The target is a bacterial DUF4162 domain-containing protein, possibly just one domain of it: MEEASQLCDRVAIIDKGKILMEGEPKKLVADNIGTEVVEIRLEDENQDAILEQLNEFNFTYERAGDTLYLFSNNGKELLHSIVDVKHTQLLHRPATMEDLFLKLTGRGLRE

The starting binder is a nanobody of 113 residues: QVQLVESGGGLVQPGRSLRLSCAASGYTISGYYNAWYRQAPGKQRELVASIFKGGLTIYADSVKGRFTISRDNGKNTVYLQMNSLKPEDTAVYYCNVNDKRYWGQGTQVTVSS

Predicted complex (target, then binder):
Amino acid sequence: MEEASQLCDRVAIIDKGKILMEGEPKKLVADNIGTEVVEIRLEDENQDAILEQLNEFNFTYERAGDTLYLFSNNGKELLHSIVDVKHTQLLHRPATMEDLFLKLTGRGLRE
Amino acid sequence: QVQLVESGGGLVQPGRSLRLSCAASGYTISGYYNAWYRQAPGKQRELVASIFKGGLTIYADSVKGRFTISRDNGKNTVYLQMNSLKPEDTAVYYCNVNDKRYWGQGTQVTVSS
Repeated sequence: MEEASQLCDRVAIIDKGKILMEGEPKKLVADNIGTEVVEIRLEDENQDAILEQLNEFNFTYERAGDTLYLFSNNGKELLHSIVDVKHTQLLHRPATMEDLFLKLTGRGLRE
Repeated sequence: QVQLVESGGGLVQPGRSLRLSCAASGYTISGYYNAWYRQAPGKQRELVASIFKGGLTIYADSVKGRFTISRDNGKNTVYLQMNSLKPEDTAVYYCNVNDKRYWGQGTQVTVSS
């Protein structure tokens, strides 16, 4: 389990008492998962179809319930590839530390 | 065309070490999320270790402190250093690039006395 501790402009990602990585939140996020997130809420069977359609793009992802989170430096290219796939909600936003932790743990920080 | 070639597997005694290599061609590994997975007989494939494009690494609890994932960007190669091997580590090990998109053929690791 990875965790972070925060001091003003810096955070540390810690695993079992060892610092794995340290730095500014935005830089840690950008360096490891990218600067953007595309969130897609859709029925479970369609999540696999989205991932297959995006197969050659450079991104990482996680699933949380009915939501697929795509992490990338270029969310627009992902959006353009999937614009016609049926979904209930679609959001394109900046990536945050919460997104990095979602990828690290497979679950969100909000509990 | 992406090609991933794994090497370094074999039969070893418990407590010994092996180093797996995954050489990539047609693909630059440094800009991507890379990982090693393994699959033991009768079990599902499981994540062993991953390295993010920015260098952050994650390990399965069963291998923490014993295994180390790394990469050499100049050789376009991802490594898995496996120390203190146990019979439970016996599996086919698969190299994975771009978060489950590209897979090697696998290399067998067998740990037995």

With both chains numbered sequentially, the site has two main patches. The nanobody's CDR2 loop lies against target Leu20, Met21 and helical residues including Asp31, Asn32, Ile33, Lys103 and Leu104. CDR3 follows a target loop and strand from Asn55 onward, with CDR1 alongside at Asn58 and Thr60. All structures and binding verdicts here come from computation, not experiment.

Each mutant is compared with the parent sequence, meaning the best design so far, and swaps are kept only when they improve on it.

## Mutant 1: positions 54 and 56

Changing glycine 54 to proline and leucine 56 to aspartate ranks far worse, leaving no reliable pose. In the parent, the Gly54 backbone hydrogen-bonds to target Asp31 and Asn32, while Leu56 nestles against target Leu20, Met21 and Leu104. Proline lacks a backbone NH and aspartate brings charge to a greasy patch, so either could be responsible.

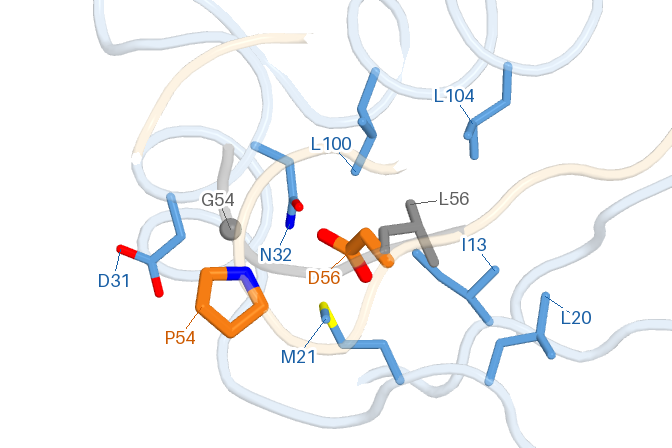
Glycine 54 to proline and leucine 56 to aspartate, overlaid on the parent pose near target Asp31, Asn32 and Leu104, with old side chains gray, new ones orange and target residues blue. Dashes in these pictures mark polar contacts in a single prediction; the description keeps to bonds found in a majority of the models.

## Mutant 2: positions 33 and 52

Swapping tyrosine 33 to histidine and phenylalanine 52 to leucine is predicted to diminish binding sharply. His33 gains hydrogen bonds to target Asn32 and Thr60 but loses the tyrosine's contact with Lys103. Leu52 no longer reaches target Ile33 or Leu104. The new polar bonds may not repay the lost packing.

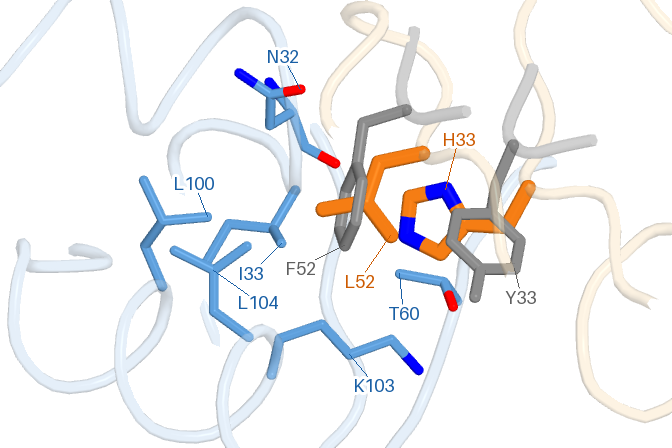
Tyrosine 33 to histidine and phenylalanine 52 to leucine, with target Asn32, Ile33, Thr60 and Lys103.

## Mutant 3: positions 98 and 100

With asparagine 98 to histidine and lysine 100 to phenylalanine, predicted affinity decreases steeply. The parent's Asn98 hydrogen-bonds to the backbone of target Phe57, whereas Lys100 only grazes target Tyr61. The mutant cannot be placed with confidence, and the two effects cannot be separated.

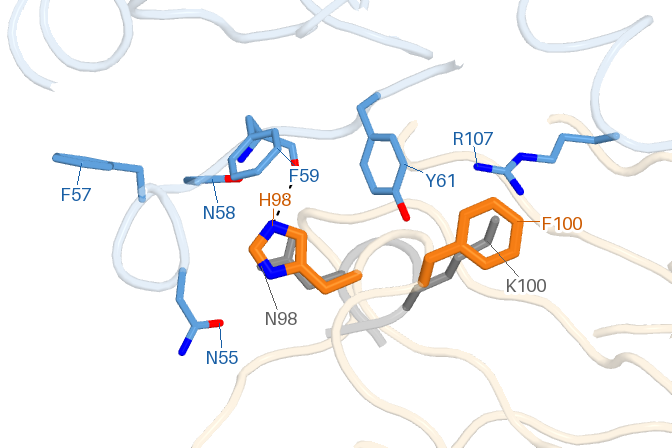
Asparagine 98 to histidine and lysine 100 to phenylalanine, near target Phe57 and Tyr61.

## Mutant 4: positions 33 and 98

Tyrosine 33 to arginine, paired with asparagine 98 to serine, ranks much worse and yields no dependable pose. Arginine puts positive charge where the ring rested against target Lys103, and serine may be too short to reach the target's Phe57 backbone.

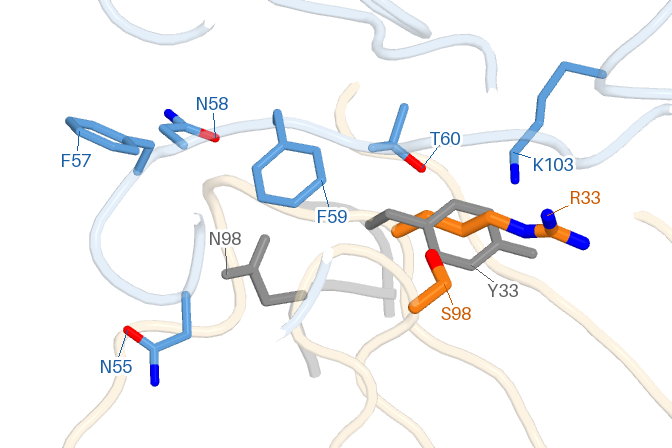
Tyrosine 33 to arginine and asparagine 98 to serine, near target Phe57, Thr60 and Lys103.

## Mutant 5: positions 54 and 101

Taking glycine 54 to serine and arginine 101 to alanine makes the nanobody far less likely to bind, by the model. Ser54 bonds to target Asn32 but drops the link to Asp31. Ala101 gives up arginine's hydrogen bonds to the backbone of target Phe57 and Phe59, managing a backbone bond to Asn55 instead. The pose shifts, and binder Leu56 leaves target Leu104.

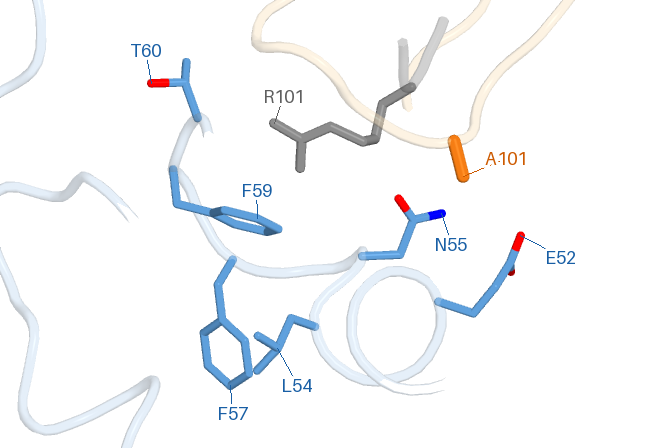
Arginine 101 to alanine, with target Asn55, Phe57 and Phe59.

## Mutant 6: position 32

Tyrosine 32 to asparagine ranks far worse. The ring lay against target Asn58, which the smaller amide hardly reaches. Binder Gly31, Gly54 and Arg101 also lose hydrogen bonds, suggesting that this tyrosine steadies the wider interface.

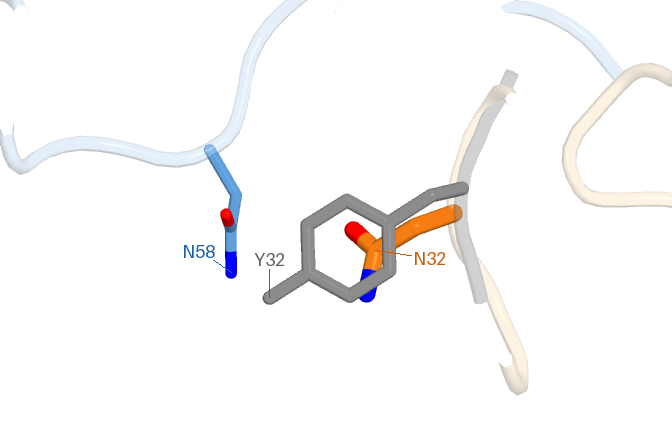
Tyrosine 32 to asparagine, beside target Asn58.

## Mutant 7: position 32

Predicted affinity decreases markedly with tyrosine 32 to aspartate, and no convincing pose emerges. Like asparagine, aspartate is short and polar, so the common problem is probably losing the broad ring against target Asn58.

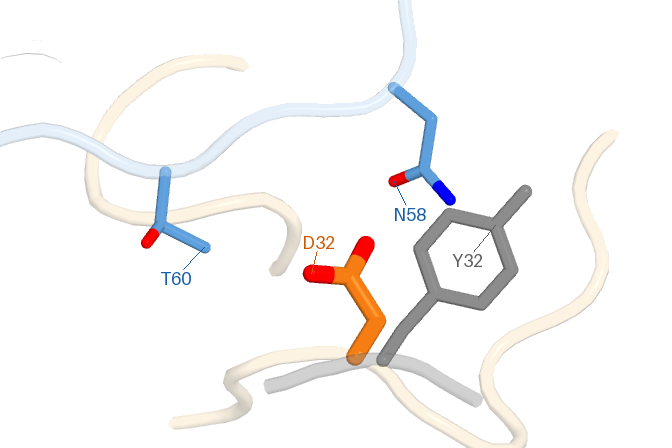
Tyrosine 32 to aspartate, near target Asn58 and Thr60.

## Mutant 8: position 100

Lysine 100 to arginine is predicted to boost binding. Where lysine merely brushed target Tyr61, arginine lies against it, hydrogen-bonds to its side chain and backbone, and forms a salt bridge with target Glu62. Its flat guanidinium group suits both an aromatic ring and an acid, apparently outweighing the like charge of nearby target Lys103. Arg100 joins the parent sequence.

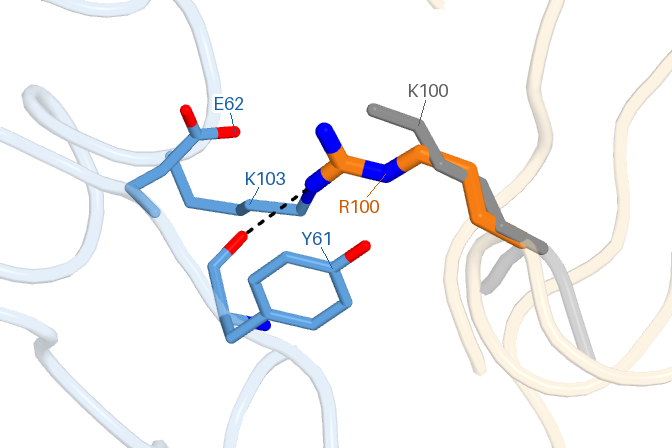
Lysine 100 to arginine, with target Tyr61, Glu62 and Lys103.

## Mutant 9: position 52

Phenylalanine 52 to lysine ranks far below the updated parent, with no trustworthy pose. The ring sat among target Asn32, Ile33, Lys103 and Leu104. Lysine likely covers that surface poorly while bringing its charge close to another lysine.

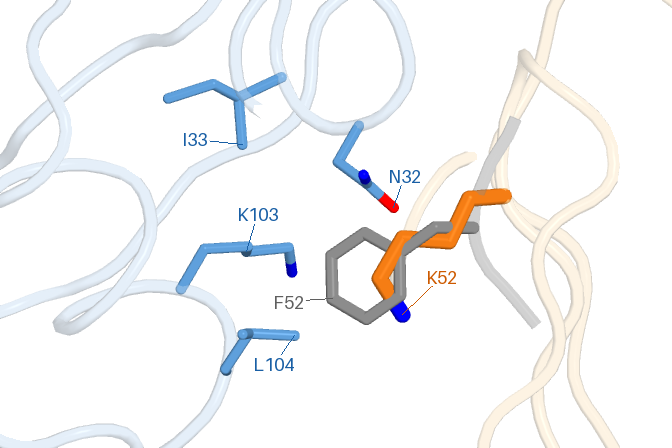
Phenylalanine 52 to lysine, among target Asn32, Ile33, Lys103 and Leu104.

## Mutant 10: position 101

Arginine 101 to aspartate is predicted to diminish binding greatly, and the model cannot settle on a complex. Arginine reaches along target Asn55 and Phe59 and bonds to the backbone of Phe57 and Phe59. Aspartate is much shorter and cannot donate hydrogen bonds to backbone carbonyls.

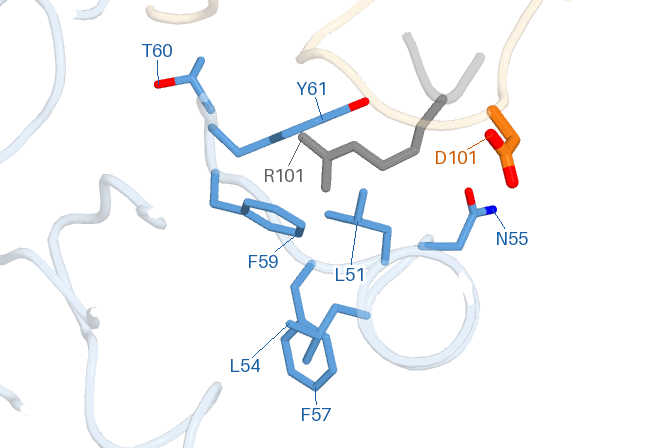
Arginine 101 to aspartate, overlaid on the parent pose near target Asn55, Phe57 and Phe59.

## Mutant 11: positions 52 and 99

Combining phenylalanine 52 to glycine with aspartate 99 to asparagine ranks much worse, and the placement becomes uncertain. Glycine strips away the ring's packing, while asparagine removes the charge behind Asp99's salt bridge with target Lys103. Either loss might be enough.

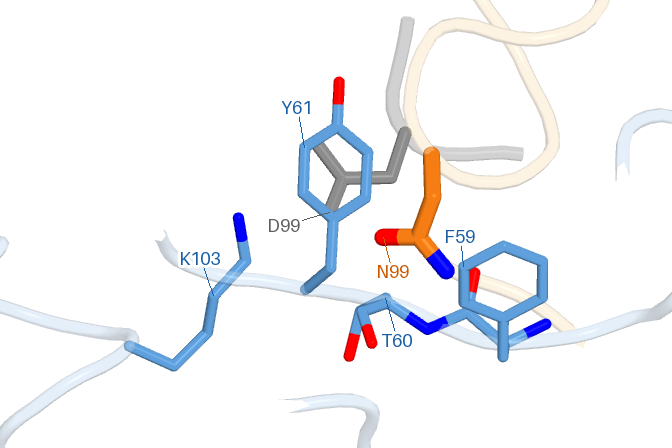
Aspartate 99 to asparagine, overlaid on the parent pose near target Thr60, Tyr61 and Lys103.

## Mutant 12: position 55

With glycine 55 to serine, the nanobody is less likely to bind, by the model. Glycine skims target Met21 and Asn32, and serine skims only Asn32. So small a contact change explains little, though the turn may need glycine's backbone freedom.

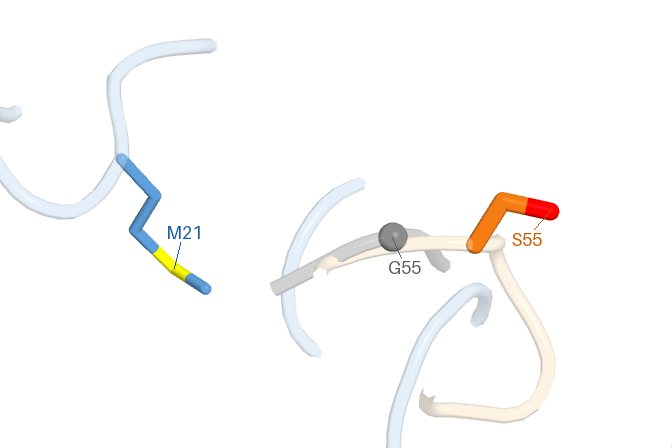
Glycine 55 to serine, beside target Met21.

## Mutant 13: positions 53 and 98

Swapping lysine 53 to glutamate and asparagine 98 to serine sharply decreases predicted affinity, leaving no credible pose. Lys53 makes only glancing contacts, but glutamate would put an acid near target Asp31. Serine again removes the amide that bonds to target Phe57, so the blame is unclear.

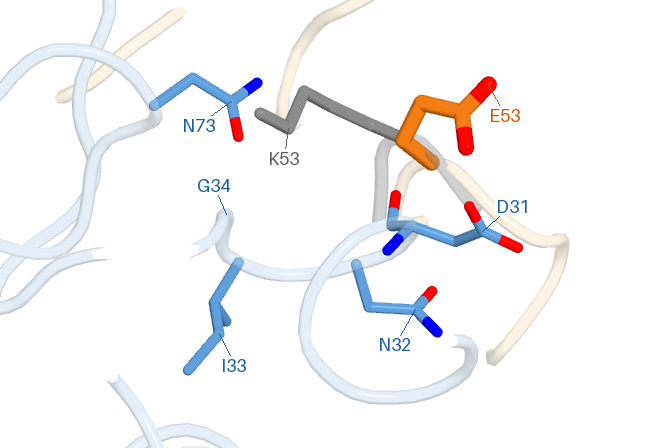
Lysine 53 to glutamate, overlaid on the parent pose near target Asp31, Asn32 and Ile33.

## Mutant 14: positions 58 and 101

Isoleucine 58 to leucine plus arginine 101 to methionine ranks far worse. Leu58 keeps contact with target Leu104 and adds Leu109, but Met101 loses arginine's bonds to the target backbone and just brushes Asp48 and Glu52. The pose moves, and binder Asn98 and Asp99 lose their bonds to that backbone too. Length without hydrogen-bond donors seems insufficient at 101.

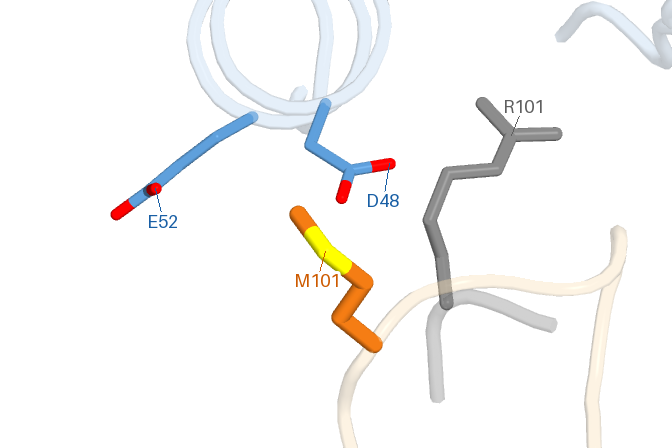
Arginine 101 to methionine near target Asp48 and Glu52, with the parent overlaid on the new pose.

## Mutant 15: position 98

By the model, asparagine 98 to threonine leaves the binder much less likely to bind. The hydrogen bond to the target's Phe57 backbone disappears, and threonine finds no lasting partner. Asparagine's reach and amide geometry appear to matter, consistent with the histidine and serine mutants.

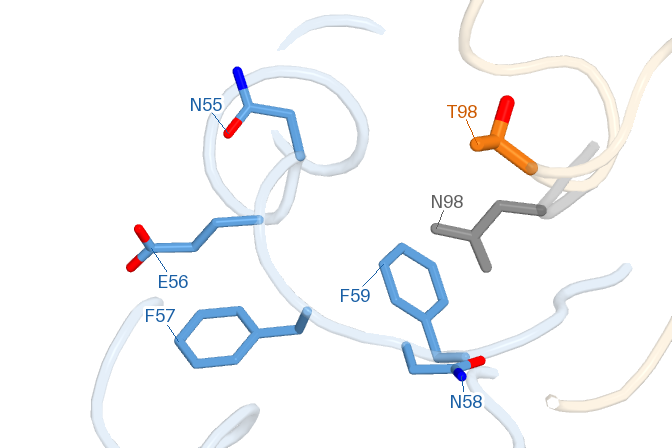
Asparagine 98 to threonine, beside the target loop from Asn55 to Phe59.

## Mutant 16: position 99

Aspartate 99 to leucine is predicted to diminish binding severely, with no well-defined complex. Aspartate fits against target Thr60 and Tyr61, hydrogen-bonds to the Tyr61 backbone and pairs with Lys103. Leucine is similar in shape but nonpolar. As the asparagine mutant also lacks the charge, the acid is probably important.

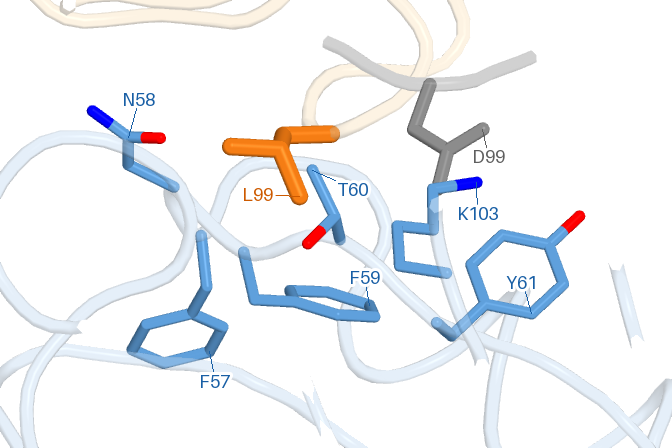
Aspartate 99 to leucine, overlaid on the parent pose near target Thr60, Tyr61 and Lys103.

## Mutant 17: positions 34 and 53

Changing asparagine 34 to leucine and lysine 53 to proline ranks better. Pro53 settles against target Asn32, which lysine scarcely touched, and binder Tyr102 gains a hydrogen bond to the target's Asn55 backbone. Neither residue at 34 makes steady contact with the target. Proline may stiffen CDR2 and leucine may act within the nanobody, but neither is tested alone. Both enter the parent sequence.

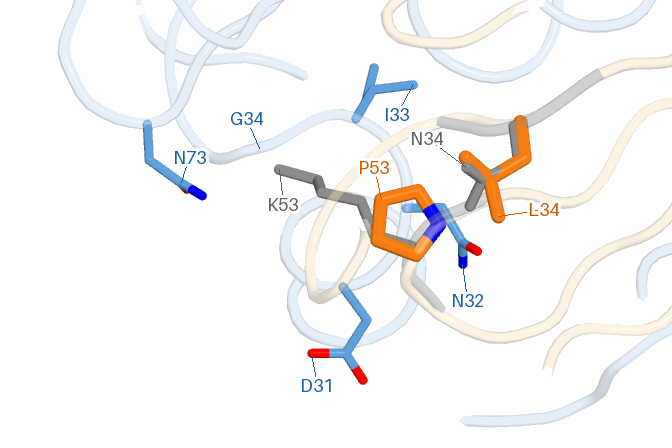
Asparagine 34 to leucine and lysine 53 to proline, with target Asp31, Asn32 and Ile33.

## Mutant 18: positions 33 and 101

Predicted affinity decreases with tyrosine 33 to tryptophan and arginine 101 to phenylalanine. Trp33 leaves target Lys103 but spreads across Asn32, Ile33, Phe59 and Thr60, bonding to the Asn32 backbone. Phe101 rests on target Asp48 and Leu51 instead of the Phe57 loop, and binder Asn98 and Asp99 lose their bonds to the target backbone. The added packing seems not to offset those losses.

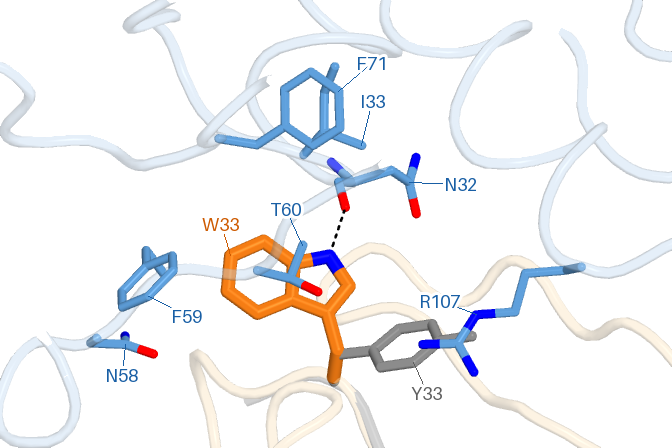
Tyrosine 33 to tryptophan, with target Asn32, Ile33, Phe59 and Thr60.

## What this target wants

The best design carries asparagine 34 to leucine, lysine 53 to proline and lysine 100 to arginine. It ranks far better than the start, with a confidently predicted interface.

Its sequence is: QVQLVESGGGLVQPGRSLRLSCAASGYTISGYYLAWYRQAPGKQRELVASIFPGGLTIYADSVKGRFTISRDNGKNTVYLQMNSLKPEDTAVYYCNVNDRRYWGQGTQVTVSS

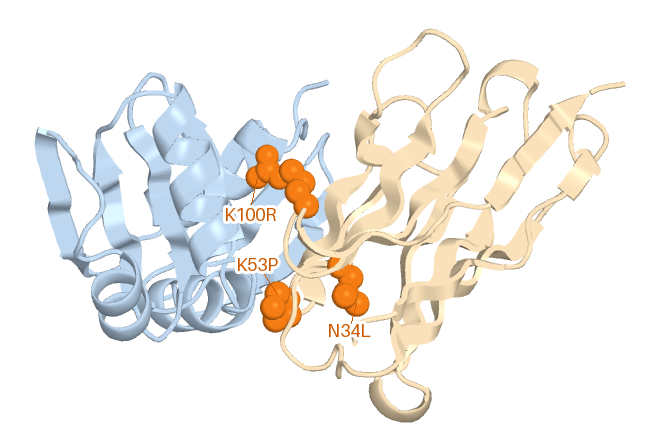
The final complex, with the target pale blue, the binder pale orange and side chains that differ from the start as orange spheres.

The predictions favor a polar CDR3 that grips the target's exposed backbone: an asparagine amide at 98 for Phe57, an acid at 99 for Tyr61 and Lys103, and arginine at 101 for Phe57 and Phe59. Arginine at 100 extends that grip to the target's Tyr61 ring and Glu62.

In the other loops, they favor aromatic rings at binder positions 32, 33 and 52, glycines at 54 and 55, and leucine at 56 against the hydrophobic patch, although the evidence for 33, 54 and 56 comes only from paired swaps. Pro53 and Leu34 are favored as a pair.

The changes to avoid, by the model, are shrinking those rings, putting charge on the hydrophobic contacts, and trading CDR3's hydrogen bonds for nonpolar bulk. The gains come where the nanobody originally made little or no contact, with its existing anchors left intact.